# Substitutions in a nanobody against acylphosphatase

The starting design was a 123-residue nanobody modelled against an acylphosphatase from Lactobacillaceae. Its CDR2 lay alongside a target strand, paired with it through backbone hydrogen bonds. All structures and effects described here came from computation, not measurement.

Target: MRTVALTVFGRVQGVGFRYATKIAADQCDVNGIVRNLLNGAVYIEASGASAKIAKFIGKIKQSPTPYGKVTRIDLVDLQPKHYTDFRITN

Starting design: QVQLQESGGGLVQAGGSLRLSCAASERLSDDYAVGWFRQAPGREREFLAQIGWSDNILYYAESVKDRTTISRDNAKNTVYLEMNNLNADDTGIYFCAALEPGYSPYPEDYKYWGQGTQVTVSS

Folding the sequences together gives this model.
């Protein structure tokens, strides 16, 4: 069980990115949260097996919606967190 | 036969900064990532940061993320590590390494390693 934080920069707010991120998370069987930040980035926490996390990161870096564009991701390991689903929190 | 060469080590005053370079002997494929590790005497290699060769995913160890920047210059086949606000615990041998594919903080996942460069922080 691994938990990561992603801060995703680019054209990622107002383009359905958070909803598409939830769909991608469900497809990869990872749990966690996604929310917008005041600086225009999208913040994601994802928890799951290492291989599933890697697959999920791959979907995010290519933008899970055709209306978004990812220009940078900052990735950090967190202490493991228990999540039972994947939710949009704002 | 990819070869990695670190440079930029040496003696640094406490509170100062380091800027290390990792030059690759040839262009790595787009699936590669380059990471930085360090090893203090008597300790295991510690992951610091990783950057993808062709993407902008910047992966940092939580313990150093606030004072560390990783970057690359593809034209020079070079990856850079900057770390600020150094202290004595930052003393050690700094290694760059290449991994294909993925994102990993574990040294055993990296295929190519540089020889290392010594950084010594004086107090």
């Amino acid at each position: 069980m691994r938990t990561v934080a992603l801060t995703v920069f680019g054209r990622v707010q107002g383009v359905g990115f958070r909803y598409a991120t939830k769909i991608a998370a469900d497809q990869c069987d990872v749990n966690g949260i996604v929310r917008n930040l005041l600086n225009g980035a999208v913040y994601i926490e994802a928890s799951g097996a290492s291989a599933k996390i890697a697959k999920f990161i791959g979907k995010i870096k290519q933008s899970p919606t055709p209306y978004g564009k990812v220009t940078r991701i900052d990735l950090v390991d967190l202490q493991p967190k228990h999540y039972t689903d994947f939710r949009i929190t704002n | 036969q990819v070869q990695l060469q670190e440079s930029g080590g040496g003696l640094v005053q406490a509170g100062g900064s380091l800027r290390l370079s990792c030059a690759a002997s040839e262009r790595l494929s787009d699936d590669y990532a380059v990471g930085w590790f360090r090893q203090a005497p008597g300790r295991e290699r510690e992951f610091l940061a990783q950057i993808g060769w062709s993407d902008n995913i910047l992966y940092y160890a939580e313990s150093v993320k606030d004072r560390t920047t990783i970057s690359r210059d593809n034209a020079k086949n070079t990856v850079y590590l900057e770390m600020n606000n150094l202290n004595a615990d930052d003393t050690g041998i700094y290694f760059c390494a290449a991994l294909e594919p993925g994102y990993s903080p574990y040294p055993e996942d990296y295929k190519y390693w540089g020889q290392g460069t010594q950084v010594t922080v004086s107090s």

Numbering is sequential along each chain, and residues belong to the binder unless assigned to the target. N56, L58 and Y60 paired with the backbone of target I73 and L75. D55 formed a salt bridge with target K61, on a neighboring helix, and Y59 hydrogen-bonded to target R2 and D77. This design was the first baseline, the best design so far, on which the next mutant was built.

## L58R and Y106N

L58 rested against target R72, while Y106 in CDR3 had no steady contact. Against the baseline, the predicted advantage went to the mutant, and both substitutions were carried forward.

R58 kept the backbone bonds and packed on target R72 despite their like charges, perhaps through its long hydrocarbon stem. N106 remained uninvolved. N56 gained contact with target T71 and Y60 with target D74, while Y59 lost its bond to target R2. These contacts did not clearly explain the gain.

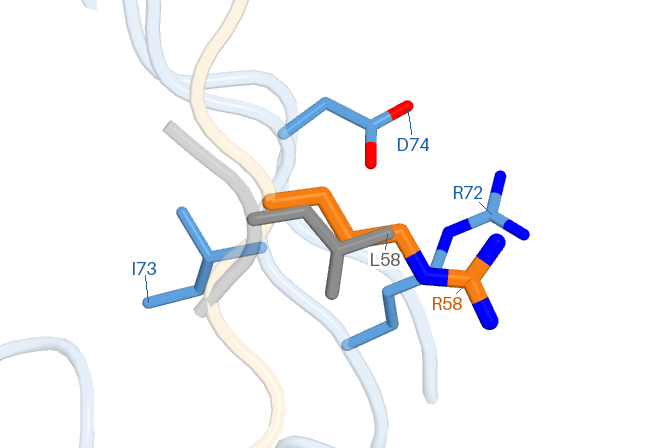
L58R (old side chain gray, new orange) is shown with target R72, I73 and D74 (blue). The close-ups each come from a single predicted structure, whose polar contacts are dashed; the discussion ignores those that don't recur across predictions.

## I57H, R58H and Y103N

I57 packed on target K61, I73 and L75, and R58 on target R72; Y103 no longer had a steady contact. With these substitutions installed, the nanobody was predicted to be a far inferior binder, and the baseline stayed.

No reliable pose emerged. Polar histidine may have suited the hydrophobic surface beneath position 57 poorly.

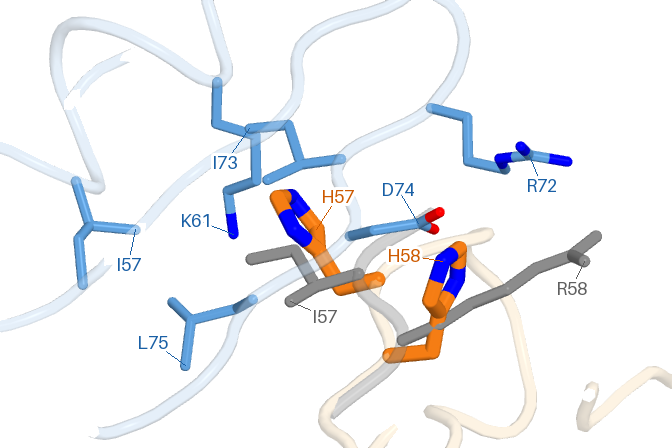
I57H and R58H are overlaid on the baseline pose near target K61, R72, I73 and L75.

## D55K, R58M and Y103N

D55 now only grazed target K61, R58 lay on target R72, and Y103 had no stable partner. Following these substitutions, modelled binding was much weaker.

The mutant could not be placed confidently and was dropped. Lysine at 55 might have repelled target K61.

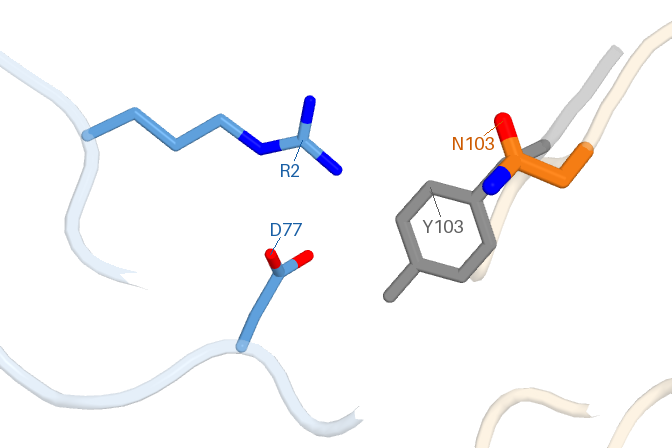
Y103N is overlaid on the baseline pose with target R2 and D77.

## N56S and R58V

N56 hydrogen-bonded to the backbone of target T71 and, like R58, touched target R72. All told, the mutant was expected to bind far more weakly, and it was set aside.

Its position was uncertain. Both side chains were shorter and may have covered less of the strand.

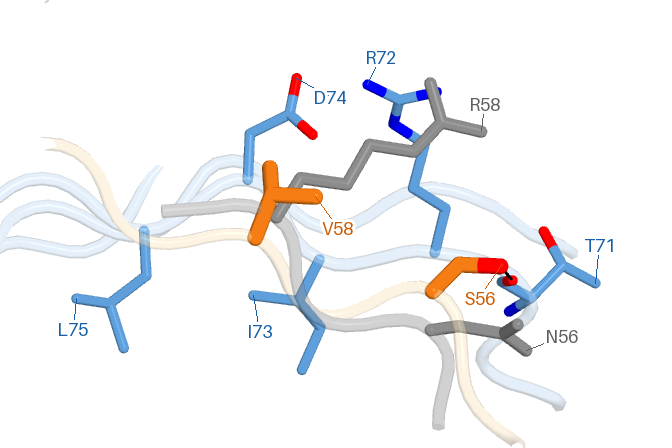
N56S and R58V are shown with target T71 through L75.

## D55S and I57K

D55 brushed target K61, and I57 sat on target K61, I73 and L75. The pair was predicted to strongly disfavor complex formation and was not kept.

No dependable arrangement was found. K57 would have brought positive charge onto hydrophobic residues beside a target lysine.

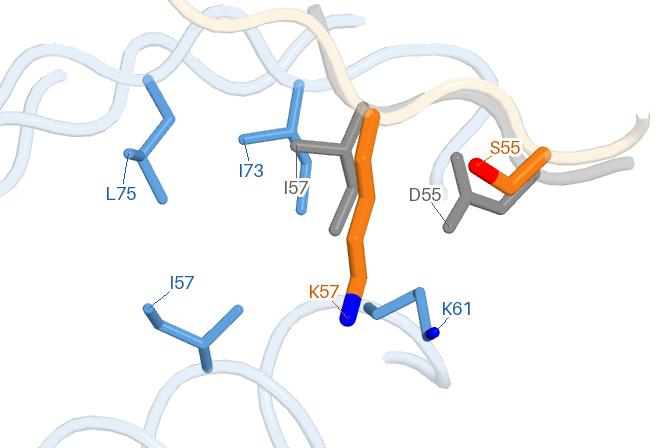
D55S and I57K are overlaid on the baseline pose near target K61, I73 and L75.

## V34I, R58T and Y103F

Of these residues, only R58 held a steady contact, packing on target R72. The modelling suggested that the substitutions greatly loosened binding, so the baseline stood.

The pose was unresolved. Threonine may have been too short, although V34I could also have disturbed the nanobody's core.

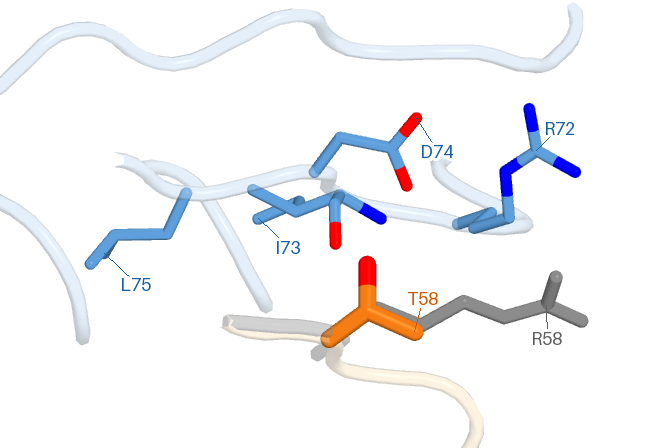
R58T is overlaid on the baseline pose beside target R72 through L75.

## N56D and Y59E

N56 touched target T71 and R72, and Y59 packed on target L75. The predicted advantage lay heavily with the baseline, which was retained.

The mutant had no trustworthy pose. Aspartate lacks asparagine's side-chain hydrogen-bond donor, and glutamate probably made a poor partner for the target leucine.

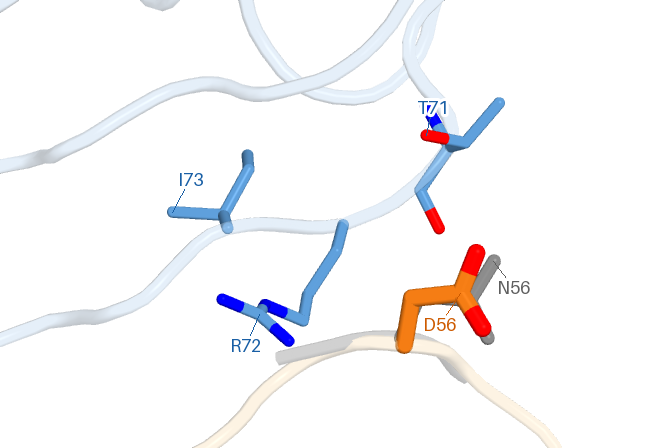
N56D is overlaid on the baseline pose with target T71, R72 and I73.

## D55Y and R58E

D55 lay at the edge of target K61, and R58 against target R72. With both replaced, the nanobody was computed to be a much poorer binder and was discarded.

Its placement was unclear. Glutamate might have attracted target R72, but it would also have been near acidic target D74, and tyrosine added bulk at 55.

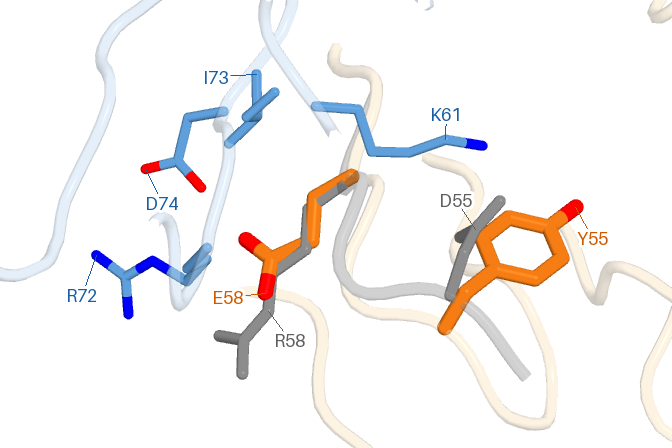
D55Y and R58E are overlaid on the baseline pose near target K61, R72 and D74.

## A33S, N56E and R58I

A33 in CDR1 had no steady contact, whereas N56 and R58 flanked target R72. After substitution, predicted binding was far weaker, and the baseline remained.

No convincing pose formed. Glutamate could not have donated the hydrogen bond to the backbone of target T71, one possible cost among several.

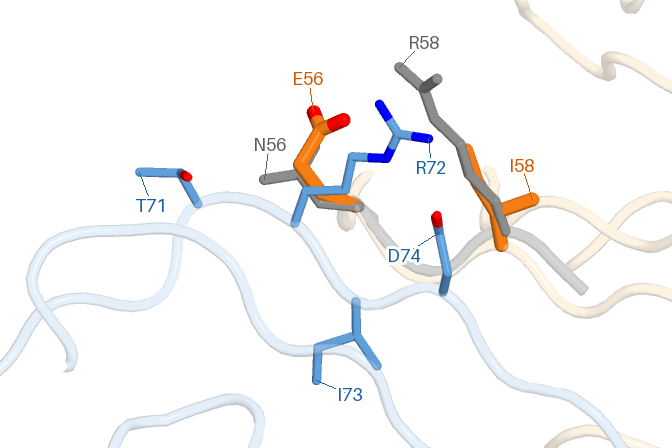
N56E and R58I are shown with target T71 through D74.

## I57F, R58P and Y103L

I57 packed between the target's helix and strand, R58 paired with that strand, and Y103 had no lasting contact. Overall, this mutant was predicted to bind much more weakly and went no further.

Its pose was undetermined. Proline has no backbone NH and probably interrupted the strand pairing.

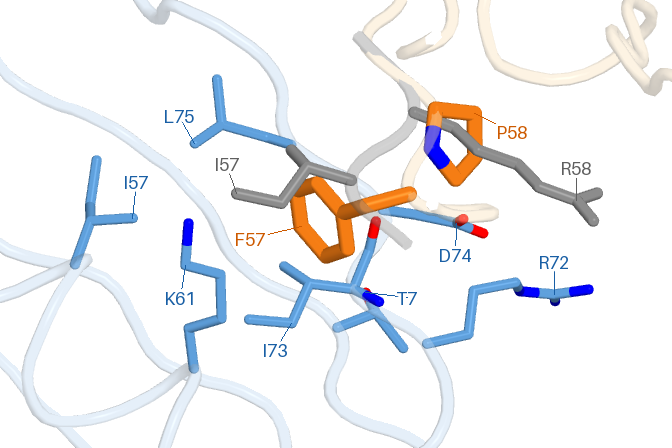
I57F and R58P are overlaid on the baseline pose near target K61, R72, I73 and L75.

## D55G and Y59D

D55 scarcely reached target K61, while Y59 covered target L75. In the calculations, these substitutions sharply disfavored association, and neither was kept.

No firm placement resulted. Trading an aromatic ring for a short acid plausibly uncovered the target leucine.

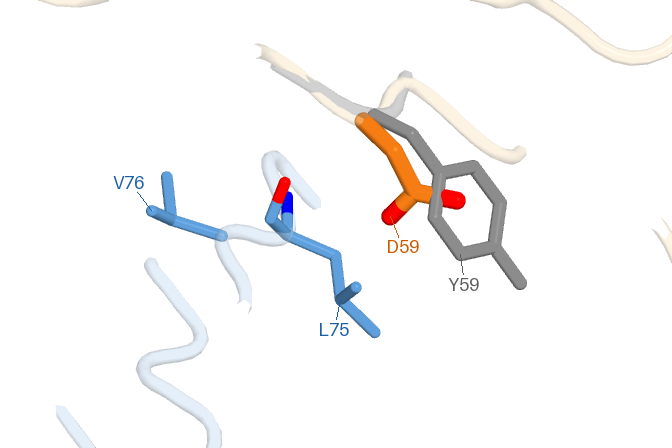
Y59D is overlaid on the baseline pose with target L75 and V76.

## N56E and R58A

N56 contacted target T71 and R72, and R58 also leaned on target R72. The modelling indicated looser binding, a plain rather than large loss, and the baseline held.

Without a reliable pose, nothing explained why this loss was milder than that of the earlier N56E mutant.

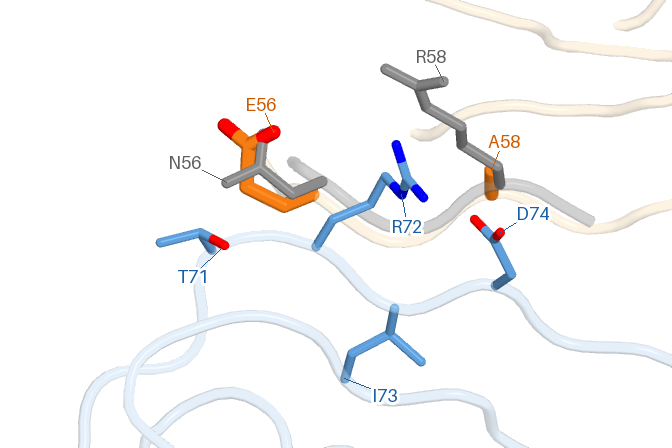
N56E and R58A are shown with target T71 through D74.

## A33S, N56I and Y103I

N56 hydrogen-bonded to the backbone of target T71; A33 and Y103 had no steady contacts. The mutant held a large predicted advantage and became the baseline, with all three substitutions retained.

I56 gave up that side-chain bond and the contact with target R72, but packed on target K61, V70 and T71 and kept its backbone pairing with target I73. S33 still had no steady contact, and I103 only grazed target L75. Hydrophobic packing at 56 was the likeliest reason, although no mutant isolated it.

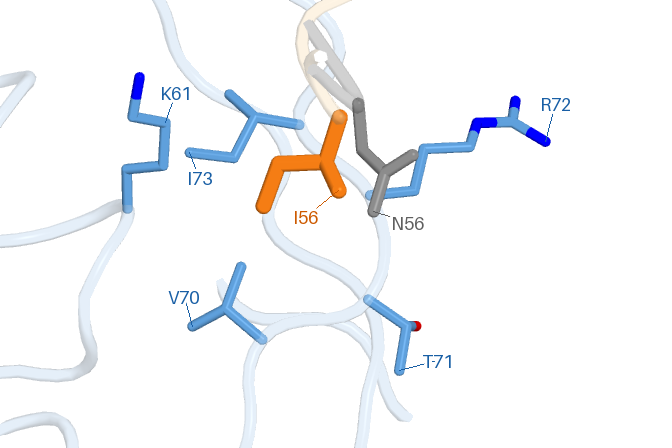
N56I is shown with target K61 and V70 through I73.

## I56V and Y59W

I56 packed on target K61, V70 and T71, while Y59 touched target L75 and hydrogen-bonded to target D77. With these substitutions, the nanobody was expected to be a far worse binder, and the baseline stayed.

The pose became uncertain. Valine may have underfilled the site, and tryptophan lacked the hydroxyl that probably engaged target D77.

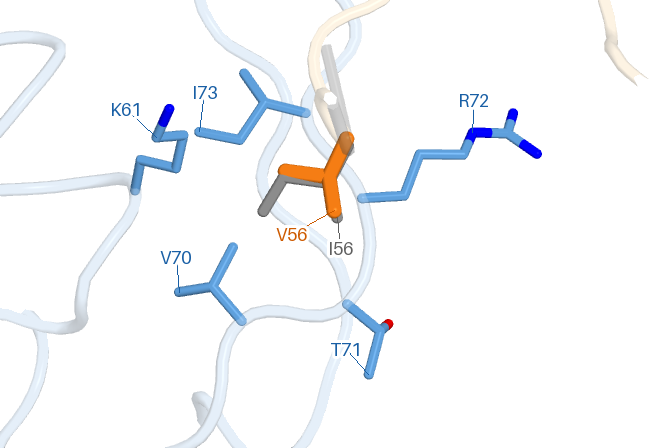
I56V is shown with target K61 and V70 through I73.

## I56E, R58K and P101F

I56 rested on target K61, V70 and T71, and R58 on target R72; P101 had no steady contact. Following the changes, computed binding was much weaker, and the mutant was dropped.

No credible pose remained. A charge against target V70 may have cost more than attraction to target K61 could repay.

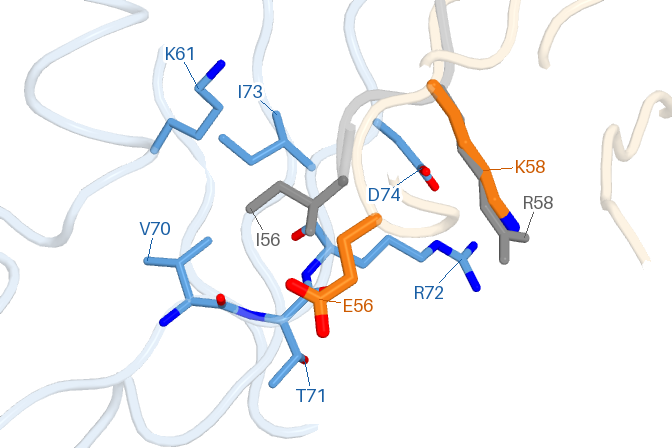
I56E and R58K are overlaid on the baseline pose near target K61, V70, T71 and R72.

## I56Y, I57L and Y59M

I56 and I57 both touched target K61, I57 and Y59 shared target L75, and Y59 bonded to target D77. Taken together, the substitutions gave far weaker predicted binding and were not adopted.

The complex was poorly defined. All three side chains remained largely hydrophobic, suggesting that shape or the tyrosine hydroxyl at 59 also mattered.

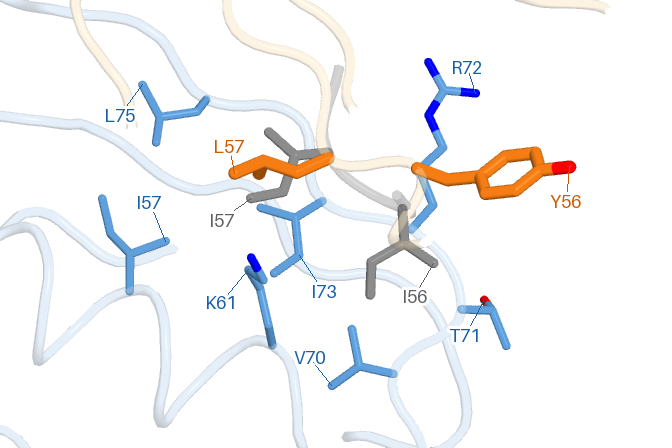
I56Y and I57L are shown with target K61, V70, T71, I73 and L75.

## I56G and I57Y

Between them, the two isoleucines covered target K61, V70, T71 and L75. Replacing them was predicted to strongly disfavor the complex, leaving the baseline unchanged.

No clear pose appeared. Glycine removed a packing side chain, and tyrosine may have crowded the adjacent site.

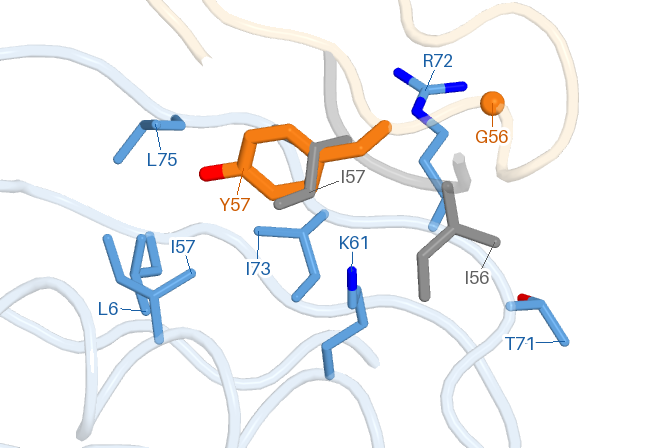
I56G and I57Y are overlaid on the baseline pose near target K61, T71, I73 and L75.

## The final design

The best design carried A33S, N56I, L58R, Y103I and Y106N. It was predicted to bind far better than the starting design, with moderate confidence in the interface.

Final design: QVQLQESGGGLVQAGGSLRLSCAASERLSDDYSVGWFRQAPGREREFLAQIGWSDIIRYYAESVKDRTTISRDNAKNTVYLEMNNLNADDTGIYFCAALEPGISPNPEDYKYWGQGTQVTVSS

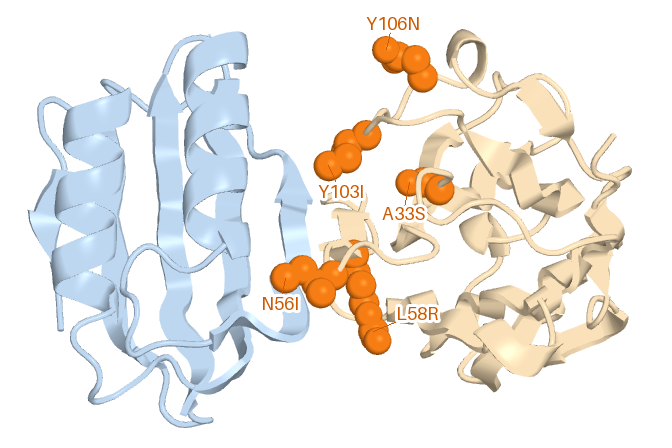
The final complex is shown with the target pale blue, the binder pale orange and the substituted side chains as orange spheres.

## What this target wants from a binder

The predictions favored backbone pairing from positions 56, 58 and 60 to target I73 and L75. Along this strand, they favored isoleucine at 56 against target K61, V70 and T71, isoleucine at 57 against target K61 and L75, and arginine at 58 over target R72, despite the like charge. Tyrosine at 59 covered target L75 and bonded to target D77. At the edges, D55 formed a salt bridge with target K61, Y60 packed on target D74, and E62 and K65 on target V76.

Because substitutions always came in groups, individual preferences remain inferences. The predictions argued against charged, tiny or aromatic residues at 56, polar or aromatic residues at 57, proline at 58, and replacing D55 or Y59. Even mutants with conservative exchanges in this segment lost predicted affinity, suggesting that close fit mattered as well as hydrophobicity.